The target is a nuclear transport factor 2 family protein from Hyphomicrobiales. Its site is a stretch of beta strands with adjoining loops, faced here by a helical minibinder of 88 residues.

The target's sequence is: MTQPSSLAEAVRRYYRAYETKDREEIEALLTPDFRFSSPLDDRIDRATYFAKCWPNSERTRSFDIKRLWERDGEVFVHYELTPISGDSFQNAELLIGDSNRIREVFVFFGRGRGTVGDNATTGGPAAAIA

The starting binder's sequence is: MADEEAEELEREMDELMRIIVRYRESPRSPEDNGSIFFAIAEKLADLMERVLRIARREARAGRRPDSRLVRRLQELQEAFIELFEEAE

In silico complex, binder last:
């Protein structure tokens, strides 16, 4: 497992780890002090993230990264997530890096084409719990 | 007081919404090379954390969360993400 050469690489590998269900890969991409935030999660720690959010990888078919910008140790990404079952939806995320690993993620919920977050008890990056 | 914090948050959310709307409706700035999206995202992240903190405080006090703050935050998120549909 190679160390990412940029934060953008780390971020692309982060979403790919959800697609391949590769827990060891994503663990190497996050810092020990990792925090995760969404409209449903208030700066949850690394252990809580893996207990509550990472299991969404089992329901993830793919991420289609539509846009990715990197600046000053941060990445902003807009993607469409296609779950194994159910409709695709779009989110955006701000990812804050430290030495080409991800230290913090903020998830912004897009419109679910008539759905307003009524089935999201945790808002992980693959927040397709419904 | 919580009311004063909520009023400040609403003002800041209104300001951010105006920025998003202006970007959508006006010609692109010469400096628009992604930097404005980071600024909006960083501010939205700040607002999100503050809204969630208020909701937790209200829940601990046995009160319902202020649904206006939560609704406004969702509206901001949706408006922001819609910019990328139009930026294509």
């Amino acid at each position: 497992m190679t160390q990412p050469s940029s934060l953008a690489e780390a971020v692309r590998r982060y979403y790919r780890a959800y697609e391949t269900k590769d827990r060891e890969e994503i663990e190497a991409l996050l810092t020990p002090d990792f925090r995760f935030s969404s409209p449903l999660d208030d700066r949850i720690d690394r252990a809580t993230y893996f207990a509550k959010c990472w299991p969404n990888s089992e329901r993830t078919r793919s991420f289609d990264i539509k846009r990715l910008w990197e600046r000053d140790g941060e990445v902003f990404v807009h993607y469409e997530l296609t779950p194994i079952s159910g409709d695709s939806f779009q989110n955006a995320e701000l990812l804050i890096g430290d030495s080409n690993r991800i230290r913090e993620v903020f998830v912004f919920f897009g419109r679910g084409r008539g759905t307003v977050g009524d089935n999201a008890t945790t808002g992980g990056p693959a927040a397709a719990i419904a | 007081m919580a009311d004063e914090e909520a009023e400040e948050l609403e003002r800041e959310m209104d300001e951010l919404m105006r920025i998003i709307v202006r970007y959508r409706e006006s010609p692109r700035s010469p400096e628009d090379n992604g930097s404005i999206f980071f600024a909006i995202a960083e501010k939205l992240a700040d607002l999100m954390e503050r809204v969630l903190r208020i909701a937790r405080r209200e829940a601990r006090a046995g009160r319902r969360p202020d649904s206006r703050l939560v609704r406004r935050l969702q509206e901001l998120q949706e408006a922001f993400i819609e910019l990328f549909e139009e930026a294509e």

Binder helices 2 and 3 lie across the target's aromatic Trp69, Phe76, Phe106 and Phe108, reaching loops around Pro39 and Arg111. Every structure and every verdict on binding comes from computation, not measurement. Each design is built from the best so far, the working design, and compared with it.

Binder Glu88 sits in a loop, without steady target contact. Could p.Glu88Gln give the binder a tighter hold?

No, the predicted hold stays similar. The glutamine only grazes target Lys66 and Arg67, probably too lightly to matter, and Glu88 stays.

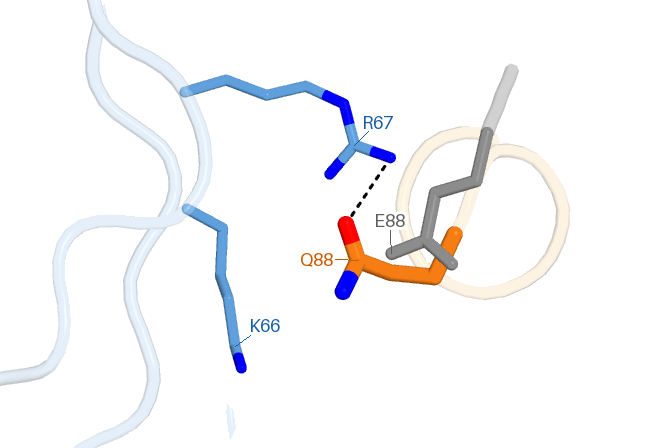
Replacement p.Glu88Gln near target Lys66 and Arg67, with the old side chain gray, the new one orange and target residues blue. Only one of the repeated predictions is pictured each time, with dashes for its possible hydrogen bonds; the text goes by what most predictions agree on, which may be fewer bonds.

Binder Leu52, in helix 2, rests against target Pro39 and Asp42. Does p.Leu52His retain, exceed or fall short of the working design's binding?

It exceeds it in the prediction, and His52 is carried forward. Histidine still touches Asp42 and hydrogen-bonds to the backbone of target Ser38 and Asp41, although binder Glu49 loses its salt bridge to target Arg43. The likely advantage is that a polar ring can pair with loop backbone groups, which leucine's hydrocarbon side chain cannot do.

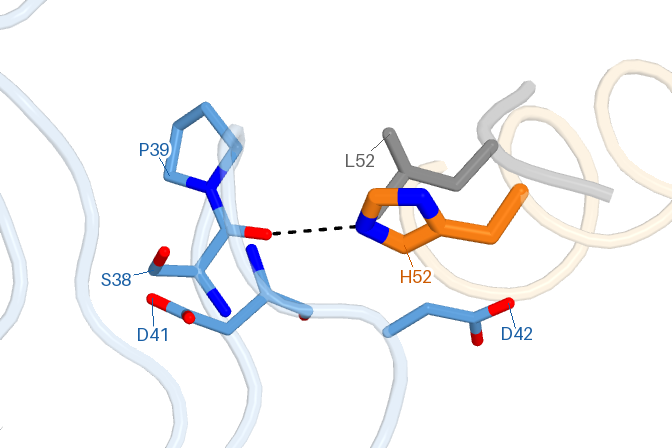
Replacement p.Leu52His beside target Ser38, Pro39, Asp41 and Asp42.

Binder Gly34, in helix 2, skims target Trp69. In helix 3, Glu82 forms a salt bridge with target Arg111, and Phe84 meets target Arg67, Phe76 and His78. Would you expect p.Gly34Gln, p.Glu82Asp and p.Phe84Leu together to help engagement?

Yes, they are predicted to help, and all three join the working design. Gln34 lies against Trp69, Asp82 nestles against Arg111 with the bridge intact, and Leu84 keeps phenylalanine's partners. Binder Ile81 trades target Phe108 and Phe109 for Gln90. Better coverage of Trp69 or a resettled helix 3 may contribute, but no single replacement can take the credit.

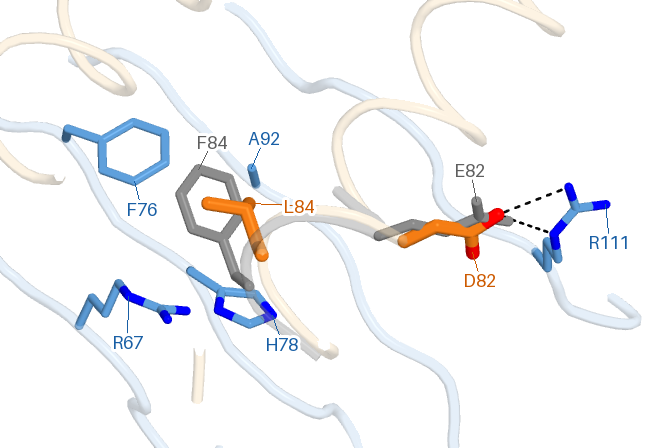
Replacements p.Phe84Leu and p.Glu82Asp with target Arg67, Phe76, His78 and Arg111.

Binder Glu42, in helix 2, pairs with target Arg71 but lies near the like-charged target Glu74. Can you tell whether p.Glu42Asp makes a weaker binder?

Not weaker, just equivalent in the prediction, so Glu42 remains. The shorter aspartate keeps both the salt bridge and the unfavorable neighbor, presumably preserving their balance.

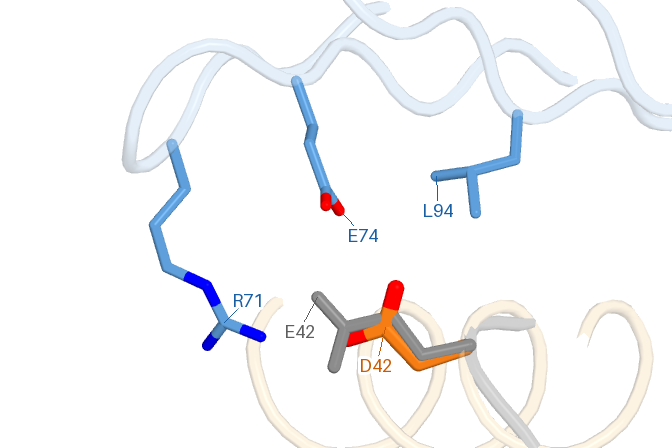
Replacement p.Glu42Asp near target Arg71, Glu74 and Leu94.

Binder Gln77, in helix 3, touches target Phe108 and hydrogen-bonds to the backbone of target Phe109. Which better describes p.Gln77Met, a stronger binder or a weaker one?

Neither: modelled binding is equivalent, and Gln77 stays. Methionine gives up the hydrogen bond but touches target Pro39 as well as Phe108, so nonpolar contact may compensate.

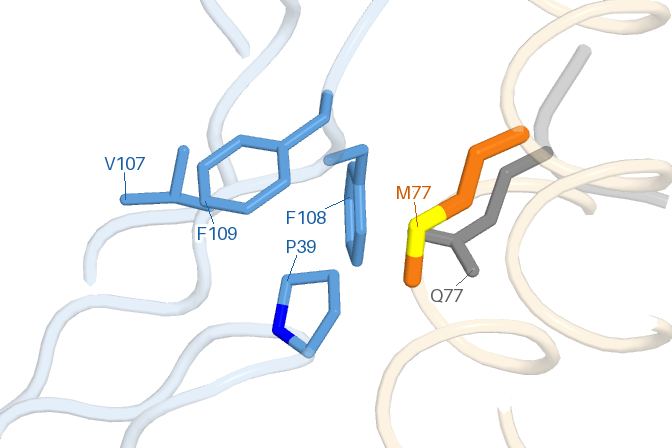
Replacement p.Gln77Met among target Pro39, Phe108 and Phe109.

Binder Glu78, in helix 3, forms a salt bridge with target Arg111. Does p.Glu78Pro undermine what the working design does well?

No, it keeps pace in the prediction, though it is not adopted. Proline touches Arg111 without the bridge, and binder His52 loses its hydrogen bond to target Asp41. Binder Asp82, also paired with Arg111, may cushion the loss. Proline usually strains a helix, and the contacts do not explain its tolerance here.

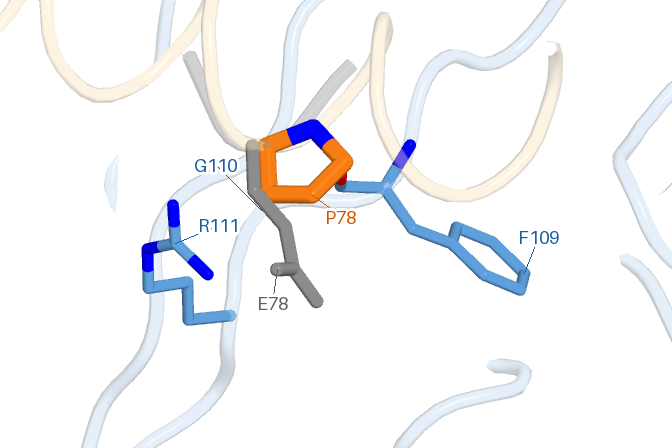
Replacement p.Glu78Pro beside target Phe109, Gly110 and Arg111.

Binder Glu42 still attracts target Arg71 and repels target Glu74. Could reversing its charge with p.Glu42Arg tighten the hold?

No, the computed hold stays similar, and Glu42 is kept. Arginine bridges to Glu74 instead, apparently exchanging one charge pair for another of similar worth.

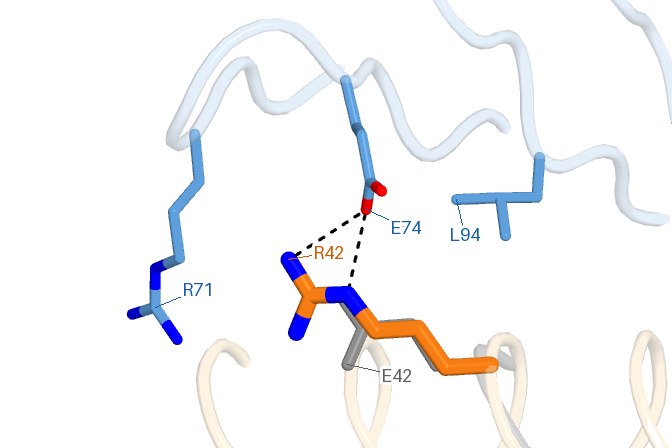
Replacement p.Glu42Arg near target Arg71, Glu74 and Leu94.

Binder Phe80, in helix 3, leans on target Phe76. Does p.Phe80Tyr match, surpass or fall below the working design?

It matches the predicted binding, so Phe80 remains. Tyrosine keeps the Phe76 contact, and its hydroxyl seems to add nothing.

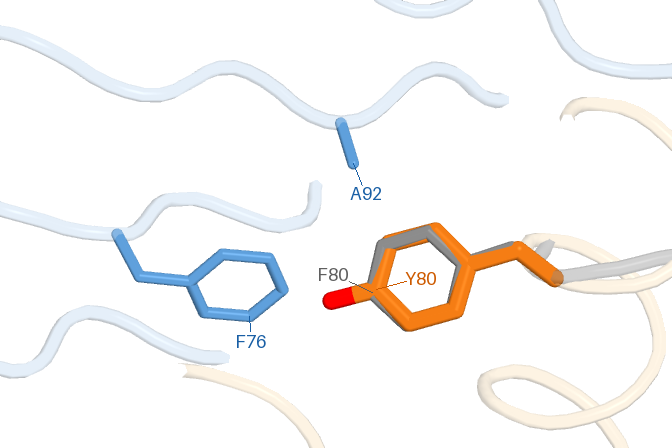
Replacement p.Phe80Tyr with target Phe76 and Ala92.

Binder Leu84 touches target Arg67, Phe76 and His78, and its backbone hydrogen-bonds to Arg67. Would you expect p.Leu84Met to help?

No, modelled engagement seems unaffected, and Leu84 stays. Methionine no longer lies against Arg67 but keeps the hydrogen bond and both ring contacts, suggesting that a flexible nonpolar chain serves equally well.

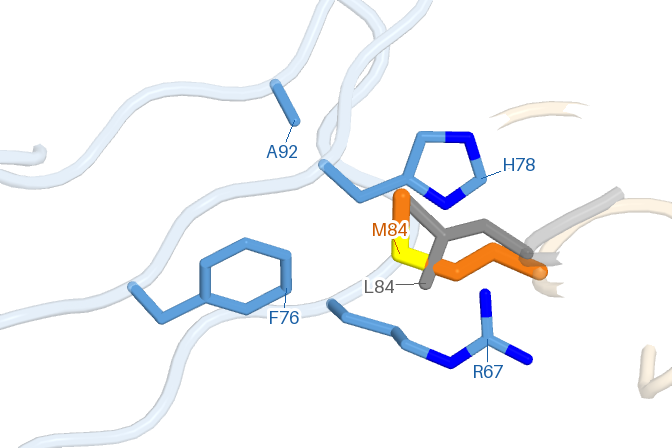
Replacement p.Leu84Met among target Arg67, Phe76 and His78.

Binder Met48, in helix 2, spans target Ser37, Ser38, Pro39 and Phe108. Might p.Met48Gln weaken the binder?

It is predicted to be no weaker, merely equivalent, and Met48 remains. Glutamine retains only Ser38 and Pro39. New contacts elsewhere may offset this, including a hydrogen bond from binder Gln74 to the backbone of target Gly114.

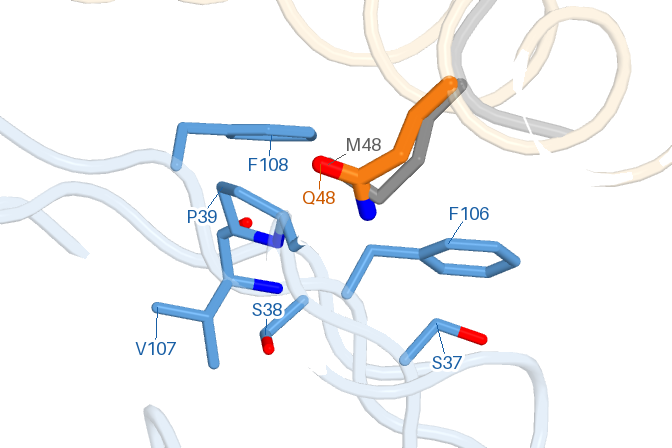
Replacement p.Met48Gln beside target Ser37, Ser38, Pro39 and Phe108.

In binder helix 2, Leu44 touches target Phe108 and Ala45 touches target Phe106, while binder Leu84 meets target Arg67, Phe76 and His78. Do p.Leu44Lys, p.Ala45Phe and p.Leu84Glu together make a stronger binder or a weaker one?

A far weaker one is predicted, and all three are discarded. The binder cannot be placed reliably, so its new contacts are unknown. Burying charges against aromatic rings is plausibly costly, as is squeezing phenylalanine into alanine's space, but the blame cannot be apportioned.

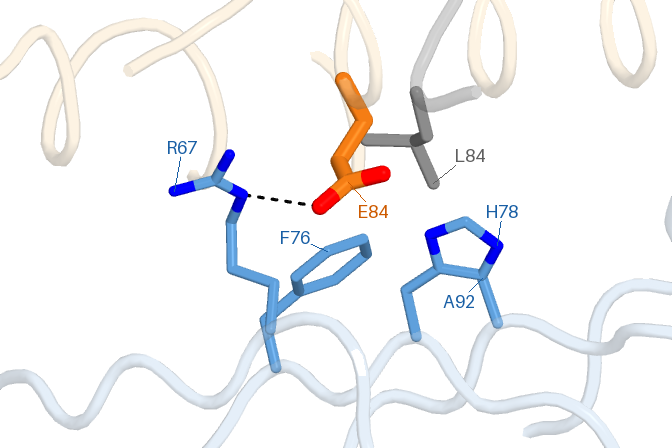
Replacement p.Leu84Glu with target Arg67, Phe76 and His78.

Binder Phe38, in helix 2, reaches across target Trp69, Glu70, Arg71, Glu74, Val75, Phe76 and Leu94. Does p.Phe38Val undermine the working design?

No, predicted binding keeps pace, though Phe38 is kept. Valine reaches only Arg71 and Phe76. Perhaps that smaller patch suffices: a residue with many neighbors is not necessarily indispensable.

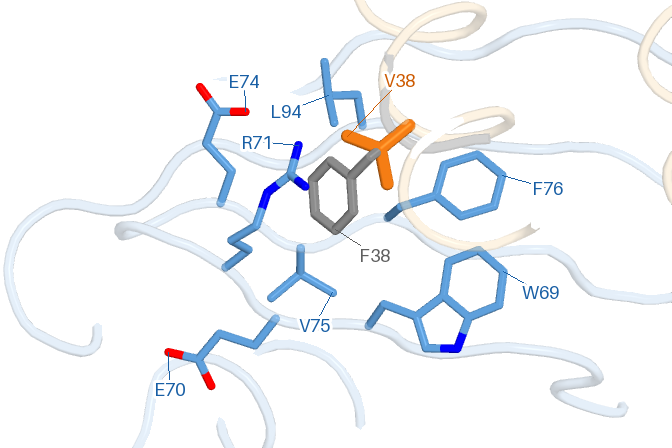
Replacement p.Phe38Val facing target Trp69, Arg71, Phe76 and Leu94.

Binder Gln34 and Phe38 share target Trp69, while binder Gln74, in helix 3, only brushes target Pro39, Phe109 and Gly110. Could p.Gln34Glu, p.Phe38Met and p.Gln74Met give a tighter hold?

No, the modelled hold is much the same, and none is adopted. Glu34 keeps Trp69, Met38 covers just target Trp69, Arg71 and Phe76, and Met74 settles against target Pro39, Phe109 and Gly114. Gains and losses may cancel, or each may be small.

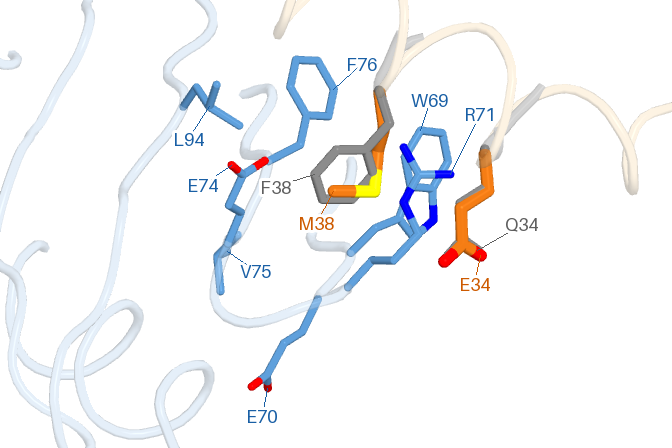
Replacements p.Phe38Met and p.Gln34Glu facing target Trp69, Arg71 and Phe76.

Binder Gln77 still contacts target Phe108 and the Phe109 backbone. Does p.Gln77Asp retain, exceed or fall short of the working design's binding?

It retains it in the prediction, leaving Gln77 in place. Aspartate touches both phenylalanines and also hydrogen-bonds to that backbone, so it probably does much the same job.

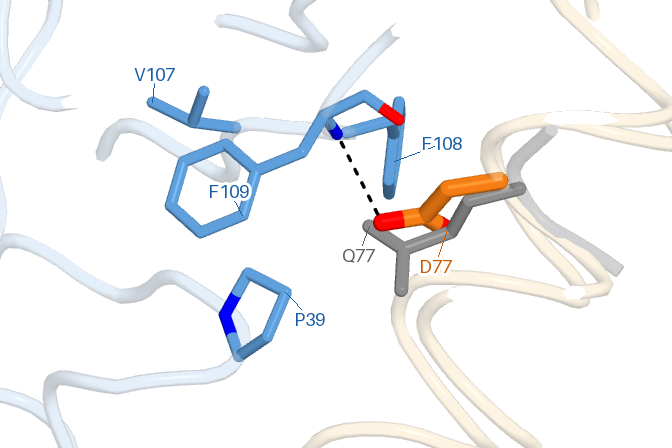
Replacement p.Gln77Asp among target Pro39, Phe108 and Phe109.

Binder Glu85, in helix 3, rests against target Gln90. Would you expect p.Glu85Met to aid engagement?

No, computed engagement seems unchanged, and Glu85 stays. Methionine touches the same glutamine, suggesting that this contact does not need a charge.

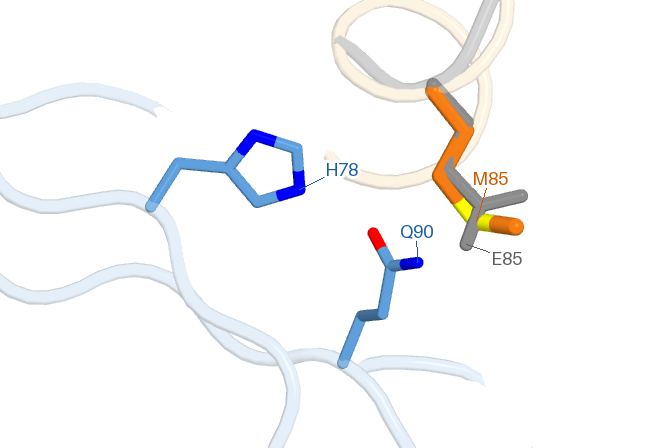
Replacement p.Glu85Met near target His78 and Gln90.

Binder Leu84 sits against target Arg67, Phe76 and His78, with its backbone bonded to Arg67. Would you say p.Leu84Tyr makes a weaker binder?

Yes, a weaker binder is predicted, so Leu84 stays. Tyrosine touches the same residues but loses the backbone hydrogen bond, and binder Ile81 parts from target Gln90. Phenylalanine, leucine and methionine all keep that bond, so the likely trouble is tyrosine's extra hydroxyl shifting helix 3, more than its ring alone.

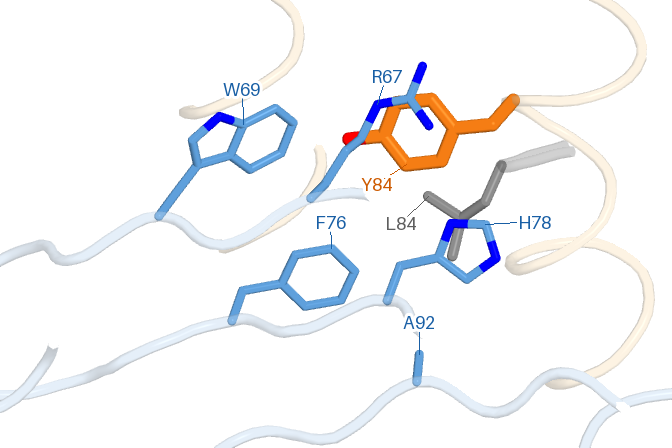
Replacement p.Leu84Tyr among target Arg67, Trp69, Phe76 and His78.

The best design overall carries p.Gly34Gln, p.Leu52His, p.Glu82Asp and p.Phe84Leu. It is predicted to bind far better than the start, and its interface is modelled with confidence.

Its sequence is: MADEEAEELEREMDELMRIIVRYRESPRSPEDNQSIFFAIAEKLADLMERVHRIARREARAGRRPDSRLVRRLQELQEAFIDLLEEAE

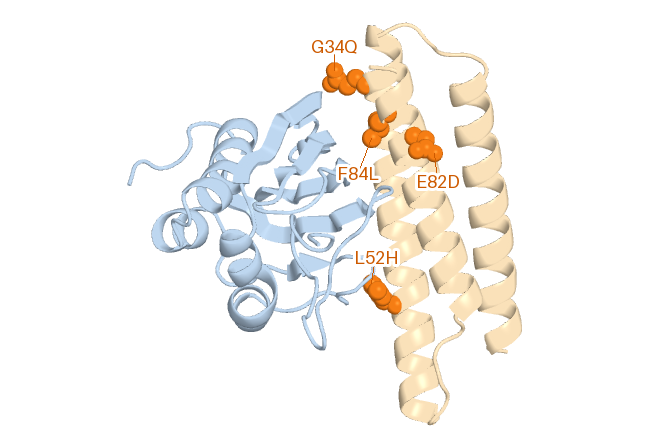
The final complex, with the target pale blue, the binder pale orange and side chains that differ from the start as orange spheres.

The predictions favor a binder that covers this target's aromatic strands with nonpolar side chains, here at binder positions 37, 38, 41, 44, 45, 80 and 84, and offers its loops polar partners. The clearest preference is for histidine at binder position 52, hydrogen-bonding to the backbone around target Pro39. Binder Gln34, Asp82 and Leu84 are favored as a set, with methionine equally acceptable at 84. Binder Arg56 pairs with target Asp42, and binder Ile81 adds nonpolar contact, though these, like Phe37 and Ala41, are never varied.

Binder positions 38, 42, 48, 77, 78, 80, 85 and 88 tolerate the replacements tried, without predicted gain. The predictions disfavor tyrosine at 84 and, most strongly, the combination of charges at 44 and 84 with a bulky ring at 45.